The target is an FeS cluster biogenesis domain-containing protein from Lactobacillus iners. Its binding site spans the face of a helix and neighbouring loops and strands, mixing hydrophobic side chains with polar and acidic ones. The binder is a nanobody.

Target sequence: MLIKKIISLNIKTAAADLLQNKIFDNAVIILALNDGSNKYSTVGGTCTIGANFQLVILSKYDSQYDIEIDNNMNIPMYTSQDELQYLTKGLTLGAKAGVLFLSSDEGIIDSAVSINNKTCHTN

Starting nanobody sequence: EVQLQASGGGLVQAGGSLRLSCAASGSNSKIISAAWYRQSPGKERELVAKSFGELTTYADSVKGRFTISNDAAKNTVDLQMNSLKPEDTAVYYCNANLNVRTEEYPGNKNVWGQGTQVTVSS

Predicted complex (target, then binder):
């Protein structure tokens, strides 16, 4: 049984455009730090200053990311307790020049959110 | 069990209109994205229209005549077909990605509906 904590994300049309080809059968998306602190991080760790995020596309739910992110597109999306300190009110996922960015009512959280596709990724 | 139920096909004269509807079954499934495809005898299945949120895409042959829309309250995706031509005659199929909330499948599931025949007479 999922423990639901209400976080809402507004996905802008430009961001939806970047995601539209990533929604596969069984896919779930997690919003995860990309700073070396977790198993999905693509960076080696300690050189990153500030919050860096990624959207990780999984073929199966990961119970370590059990906080549901409600969103305007009905995408199955989750995060964990570790991310919550950065996820303030009014979360918005946008895109500019083909790059995803995450913001809140307080400002830009991460101006360059990567997509990490674990469903078909061979690299 | 999640299913898509397609309806609204039939026989119509050229210049007429039809509205196809594709309904997702089950109270715990919601449409993420959807598409309508069609297939004429002897031809490959082709994309007609797709939607993902406010994003829509149409085949060139139907632009300006067909409109895809999502009705979240009814959990349906519809294809309004206006100014129909004999070349629109085909079996139409809906396909959708659904957010399914079961204890076994907490996530996205891609589902096909059964086909519905559209026949446009000249």
């Amino acid at each position: 049984m999922l423990i639901k904590k209400i976080i809402s994300l507004n996905i802008k049309t430009a961001a939806a455009d970047l995601l539209q080809n990533k929604i596969f059968d069984n896919a779930v998306i997690i919003l995860a730090l990309n700073d070396g602190s977790n198993k999905y991080s693509t960076v080696g760790g300690t050189c990153t200053i500030g919050a860096n995020f990624q959207l990780v596309i999984l073929s199966k739910y990961d119970s370590q990311y059990d906080i549901e992110i409600d969103n305007n597109m009905n995408i199955p999306m989750y995060t964990s307790q570790d991310e919550l300190q950065y996820l303030t009110k009014g979360l918005t996922l946008g895109a500019k020049a083909g790059v995803l960015f995450l913001s809140s009512d307080e400002g830009i959280i991460d101006s360059a959110v990567s997509i990490n596709n674990k469903t078909c990724h061979t690299n | 069990e999640v299913q898509l139920q397609a309806s609204g096909g039939g026989l119509v004269q050229a210049g007429g209109s039809l509205r196809l509807s594709c309904a997702a079954s089950g109270s715990n499934s919601k449409i993420i994205s959807a598409a309508w495809y069609r297939q004429s005898p002897g031809k490959e299945r082709e994309l007609v229209a797709k939607s993902f949120g406010e994003l829509t895409t149409y085949a060139d042959s139907v632009k300006g005549r067909f409109t895809i829309s999502n009705d979240a309250a009814k959990n349906t995706v519809d294809l309004q077909m206006n100014s129909l031509k004999p070349e629109d005659t085909a079996v139409y199929y809906c396909n959708a990605n659904l957010n399914v909330r079961t204890e076994e499948y907490p996530g996205n599931k891609n589902v096909w509906g059964q086909g519905t025949q559209v026949t446009v007479s000249s």

All structures and binding effects here are inferred by computation, and none is measured. Numbering runs sequentially along each chain, without an antibody scheme. Mutations are always in the binder, and each design is built on and compared with the baseline, the best design so far.

At the start, the binder's CDR1 sits against target N74, and CDR2 covers the helix from T13 to Q20. CDR3 reaches along target residues I23 to A27 and across to E68, N74 and P76.

If we apply N110D in CDR3, predicted binding goes down sharply. N110 rests against target D25 and hydrogen-bonds to it through the binder's backbone. The variant cannot be placed reliably on the target, so its contacts are unknown, but repulsion between two neighbouring aspartates is a likely cause.

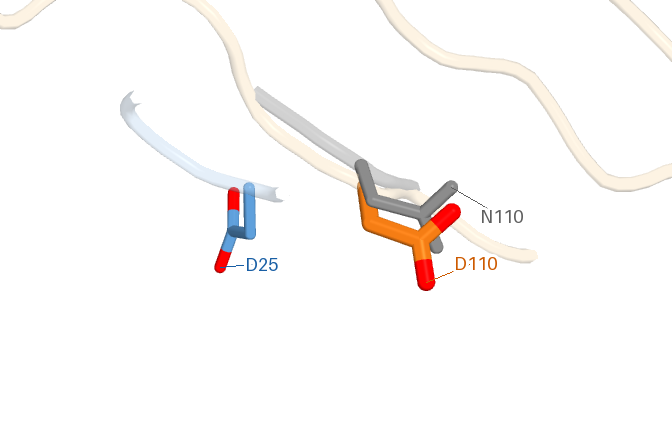
N110D laid onto the baseline pose near target D25, with the old side chain gray, the new one orange and target residues blue. Here and below, any dashes link polar atoms that lie close in one sampled model; the description keeps to bonds found in a majority of the models.

Our calculations indicate that R101E, also in CDR3, strongly disfavors complex formation. R101 forms a salt bridge with target E68. Reversing the charge presumably turns that attraction into repulsion, and no dependable binding geometry emerges.

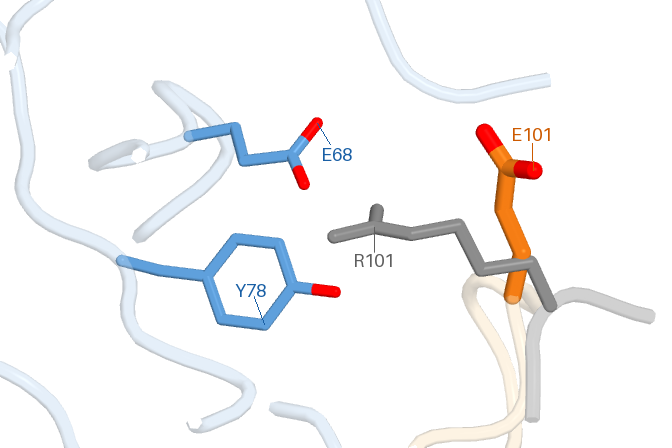
R101E laid onto the baseline pose, with target E68 and Y78.

The N99Y variant is predicted to lose affinity. In CDR3, N99 hydrogen-bonds to the backbone of target N74 and lies against N74 and P76. The tyrosine's placement is uncertain, but its large, rigid ring probably cannot reproduce the short amide's fit.

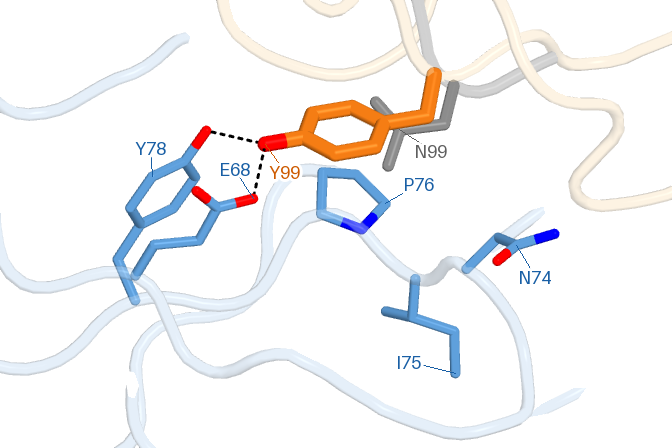
N99Y beside target E68, N74, I75, P76 and Y78.

For variant F52Y, in CDR2, computed affinity is far lower than the baseline's. F52 nestles among target A16, L19, Q20, I23, M73 and I75, a largely hydrophobic patch. Tyrosine adds only a hydroxyl, yet the model no longer settles on a pose. That group may be too bulky here, or too costly to bury without a hydrogen-bond partner.

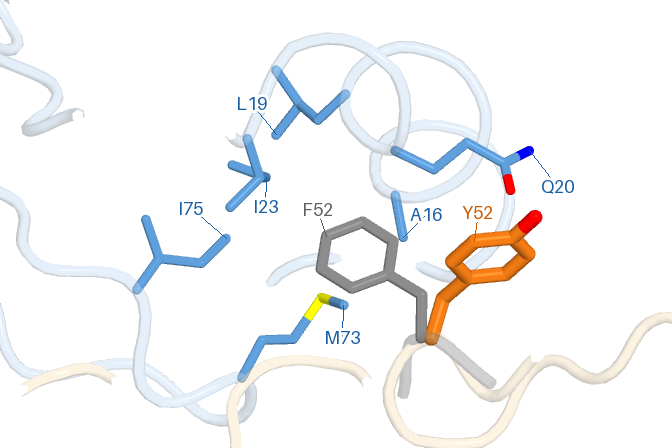
F52Y laid onto the baseline pose among target A16, L19, Q20, I23, M73 and I75.

With F52Y/K109Y, binding is expected to fall steeply. K109, in CDR3, only grazes target D25 and N26, and the double mutant has no trustworthy pose. A tyrosine at 109 does not rescue F52Y, although we cannot tell what it would do alone.

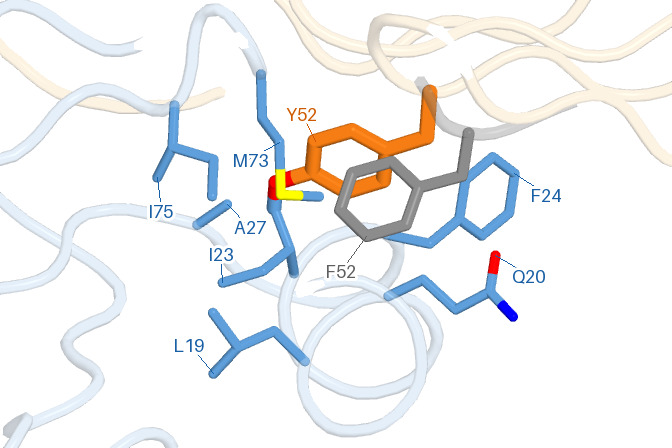
F52Y in the F52Y/K109Y design, near target L19, Q20, I23, F24, M73 and I75.

The calculations indicate that E54D/L55D, in CDR2, heavily disfavors the complex. E54 makes marginal contact with target T13, while L55 lies along T13, A16 and D17. The new contacts cannot be assigned. Replacing a hydrophobic side chain with an acid beside D17 is a plausible problem, but the two mutations are not tested separately.

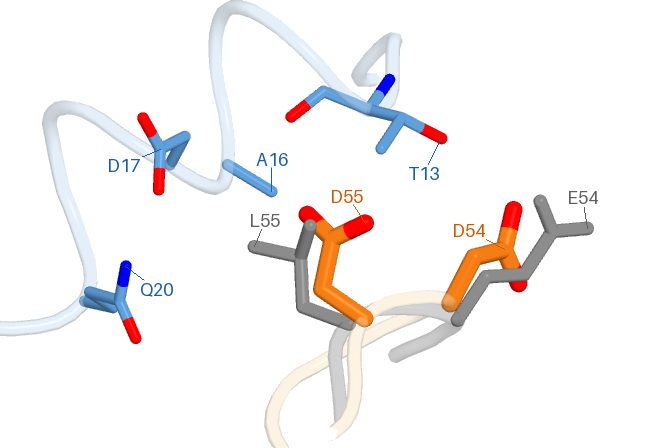
E54D/L55D laid onto the baseline pose, with target T13, A16, D17 and Q20.

The K30R/N108A variant is predicted to gain a great deal of affinity. In CDR1, R30 leans on target N74 as the lysine does. In CDR3, N108 hydrogen-bonds to the backbone of target F24 and pairs backbone to backbone with N26. A108 gives up the F24 bond but pairs with the backbones of both N26 and A27, while still touching A27.

A small side chain may let the two main chains align more closely, as they do in a β-sheet, although the arginine could also contribute. Both mutations enter the baseline.

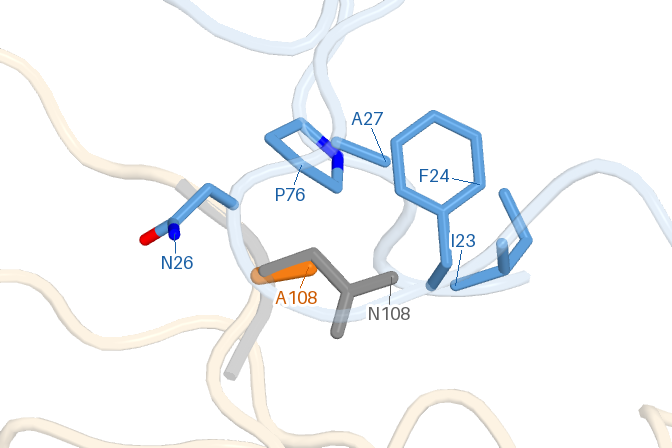
N108A beside target I23, F24, N26, A27 and P76.

For variant I32F, in CDR1, modelled affinity is similar to the baseline's. I32 now touches target I23 and N74, and phenylalanine extends that reach to I75 and P76. However, binder I31 loses its backbone hydrogen bond to target N74, and binder N97 loses its hydrogen bond and packing with target I23. Gains and losses appear to cancel, and I32 stays.

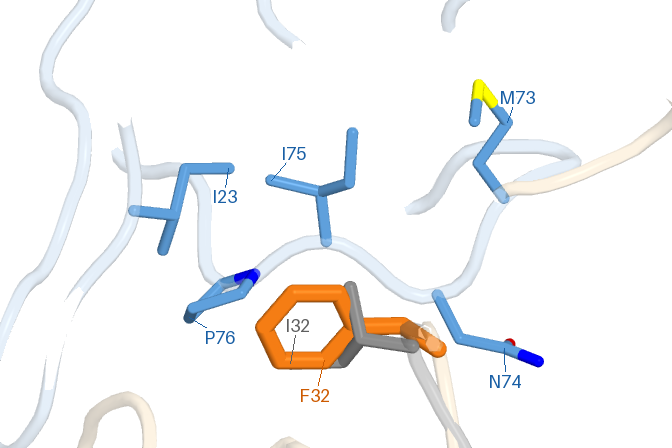
I32F with target I23, M73, N74, I75 and P76.

If we apply L55K/N110W, predicted binding drops a long way. Lysine might seem a good partner for target D17, but it replaces a leucine that also covers T13 and A16. Meanwhile, tryptophan brings a bulky ring to the position beside target D25. With no reliable structure for the variant, either mutation or both could be responsible.

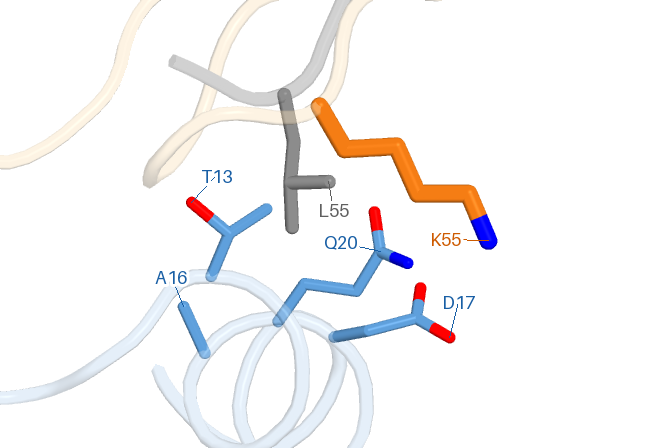
L55K laid onto the baseline pose, with target T13, A16, D17 and Q20.

Our calculations indicate that I32V/F52V strongly disfavors complex formation. In the baseline, I32 touches target I23 and N74, and F52 occupies the adjoining hydrophobic patch. Both replacements remain hydrophobic but are smaller, so they may leave this surface poorly filled. The variant's pose is uncertain, and we cannot divide the loss between the two.

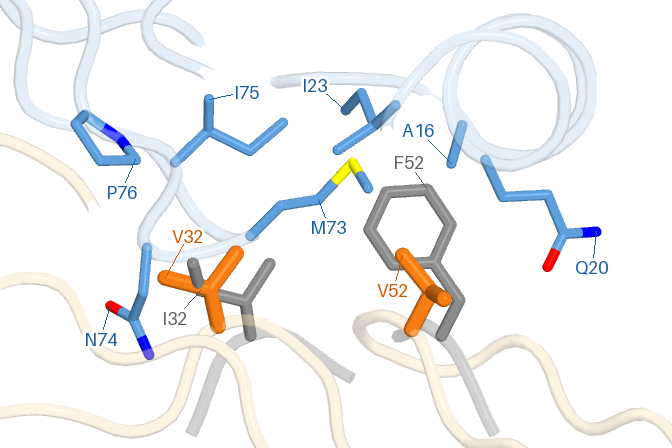
I32V/F52V near target A16, Q20, I23, M73, N74, I75 and P76.

The P106V variant, in CDR3, is expected to gain affinity. P106 rests on target Y78 and hydrogen-bonds to it through the binder's backbone. Valine loses that bond but touches both Y61 and Y78. Nearby, binder Y105 gains a hydrogen bond to target N26, while binder R101 loses its salt bridge with E68. Broader hydrophobic contact, perhaps helped by release from proline's backbone constraint, seems to outweigh the losses. P106V is carried forward.

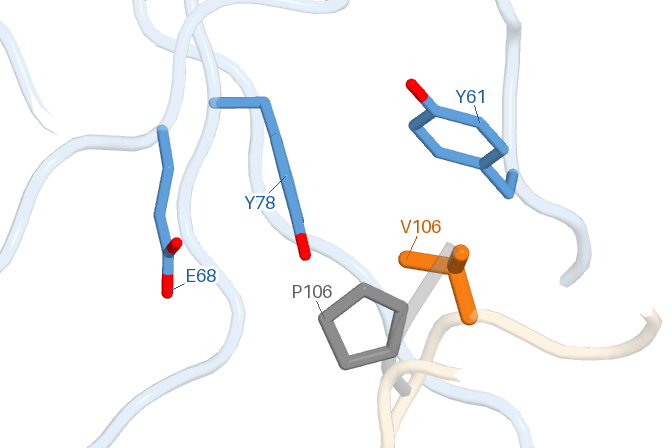
P106V with target Y61, E68 and Y78.

For variant L55R/Y105D, computed affinity is about the same as the baseline's. R55 trades leucine's packing on the target helix for a salt bridge with D17. D105 gives up the hydrogen bond to target N26 and finds no lasting contact, though binder K109 picks up a bond to N26. Binder F52, A108 and N110 each lose some packing. The new polar contacts seem only to offset what is lost, and the baseline stands.

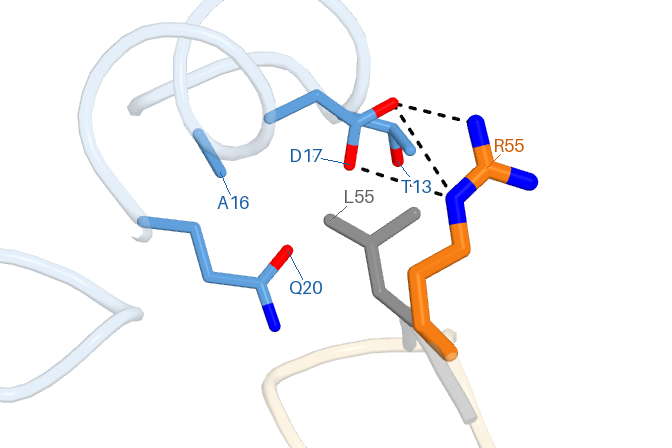
L55R beside target T13, A16, D17 and Q20.

If we apply R101T/Y105L, predicted binding goes down sharply. In this baseline, R101 only brushes target L2, I3, E68 and Y78, while Y105 hydrogen-bonds to N26. Leucine's side chain cannot make that bond, and threonine removes a positive charge near E68. Since the previous design tolerates losing Y105, suspicion falls on R101T, but the variant cannot be placed reliably, and these sparse contacts do not explain so large a drop.

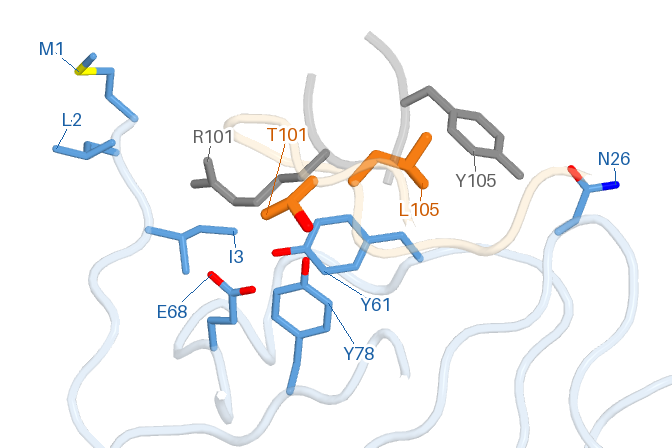
R101T/Y105L laid onto the baseline pose, near target L2, I3, N26, Y61, E68 and Y78.

The calculations indicate that I31L/N97M favors complex formation. In CDR1, L31 keeps the same backbone hydrogen bond to target N74. In CDR3, N97 touches only target I23, whereas methionine reaches I23, F24 and D25. The salt bridge from binder R101 to target E68 also returns. A longer, flexible, nonpolar side chain plausibly suits this partly hydrophobic loop, though its effect is not separated from that of I31L. Both mutations join the baseline.

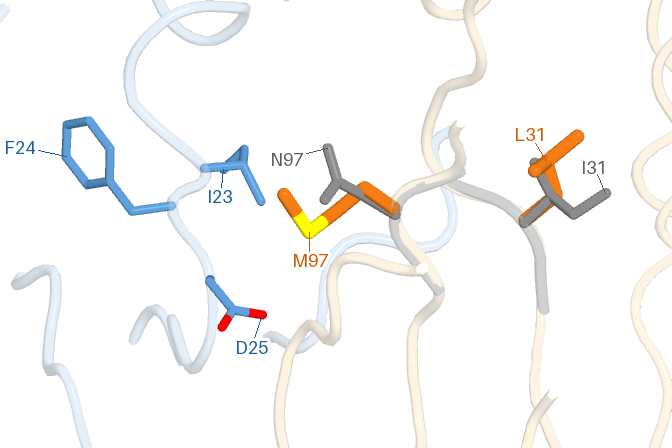
I31L/N97M with target I23, F24 and D25.

The F52Q/G53R variant, in CDR2, is predicted to lose affinity. F52 sits against target A16, Q20 and M73, but glutamine merely skims Q20. R53, replacing a glycine with almost no contact, covers target A16 and M73, forms a salt bridge with D17 and hydrogen-bonds to Q20. Elsewhere, binder N99 and R101 gain contacts, while R30, I32 and L55 lose some. The added interactions apparently fail to repay the loss of the aromatic ring and the surrounding packing.

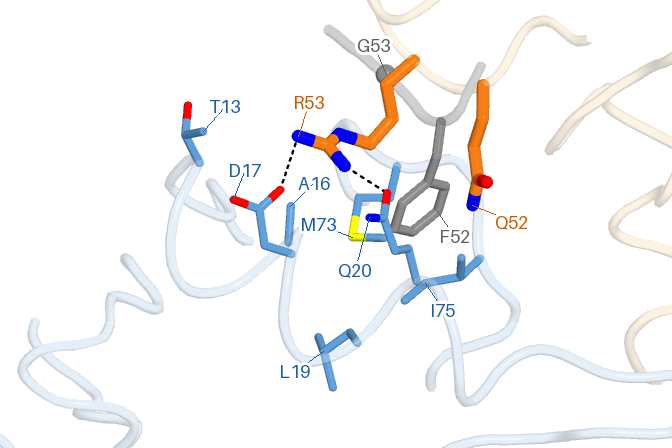
F52Q/G53R among target A16, D17, L19, Q20, M73 and I75.

For variant G107L, in CDR3, modelled affinity is far lower than the baseline's. G107 lies just within reach of target A27, V28 and P76, and the leucine variant has no dependable pose. Glycine takes up little room and allows unusual backbone angles, so leucine may collide with the target or disturb the main-chain pairing at binder A108. A residue with little contact is not necessarily free to change.

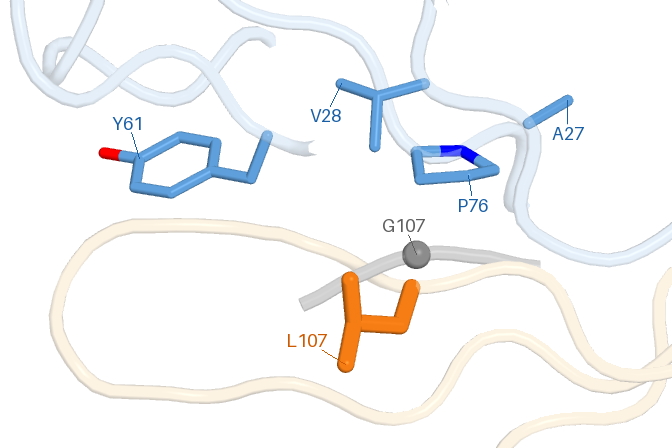
G107L laid onto the baseline pose, with target A27, V28, Y61 and P76.

If we apply N99R/A108S, predicted binding stays flat. R99 exchanges the hydrogen bond to the backbone of target N74 for a salt bridge with D70, and lies along N74 and P76. S108 preserves the main-chain pairing with target N26 and A27 and adds a hydrogen bond to the A27 backbone. Binder F52 and K109 gain contacts, while N110 loses its packing on target D25. The cost of stripping water from the new polar groups may cancel their benefit, and neither mutation is kept.

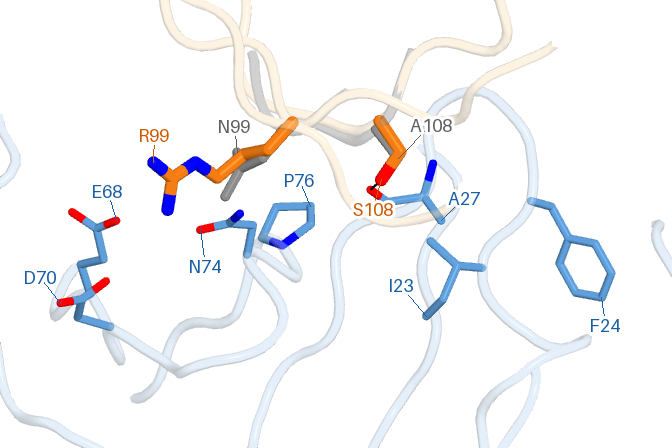
N99R/A108S near target F24, A27, E68, D70, N74 and P76.

The best design overall carries K30R/I31L/N97M/P106V/N108A and is predicted to bind far better than the starting nanobody. Its interface is modelled with confidence and includes a salt bridge from binder R30 to target D70.

Final nanobody sequence: EVQLQASGGGLVQAGGSLRLSCAASGSNSRLISAAWYRQSPGKERELVAKSFGELTTYADSVKGRFTISNDAAKNTVDLQMNSLKPEDTAVYYCNAMLNVRTEEYVGAKNVWGQGTQVTVSS

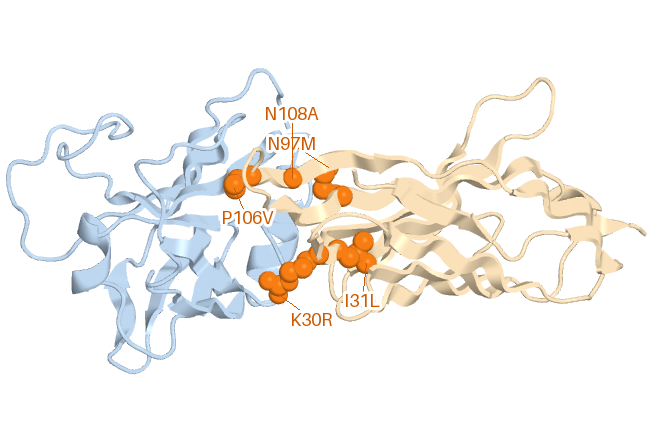
The final complex, with the target pale blue, the binder pale orange and the side chains that differ from the start as orange spheres.

Against this target, the predictions favor well-fitted hydrophobic side chains combined with main-chain pairing. On the binder, that means phenylalanine at 52 against target A16, Q20 and M73, methionine at 97 along I23 to D25, and valine at 106 against Y61 and Y78. Leucine at 55 covers the target helix, though a design with arginine there does about as well. Glycine at 107 and a small residue at 108 appear to support pairing with target N26 and A27, while binder residues 30 to 32 and 99 gather around N74. Arginines at 30 and 101 complement target D70 and E68.

The predictions disfavor designs that put an acid at binder 55, 101 or 110, facing target D17, E68 or D25. They also argue against replacing F52, even with tyrosine, and against a large ring at 99 or added bulk at 107. An extra salt bridge or hydrogen bond should always be weighed against the packing it displaces.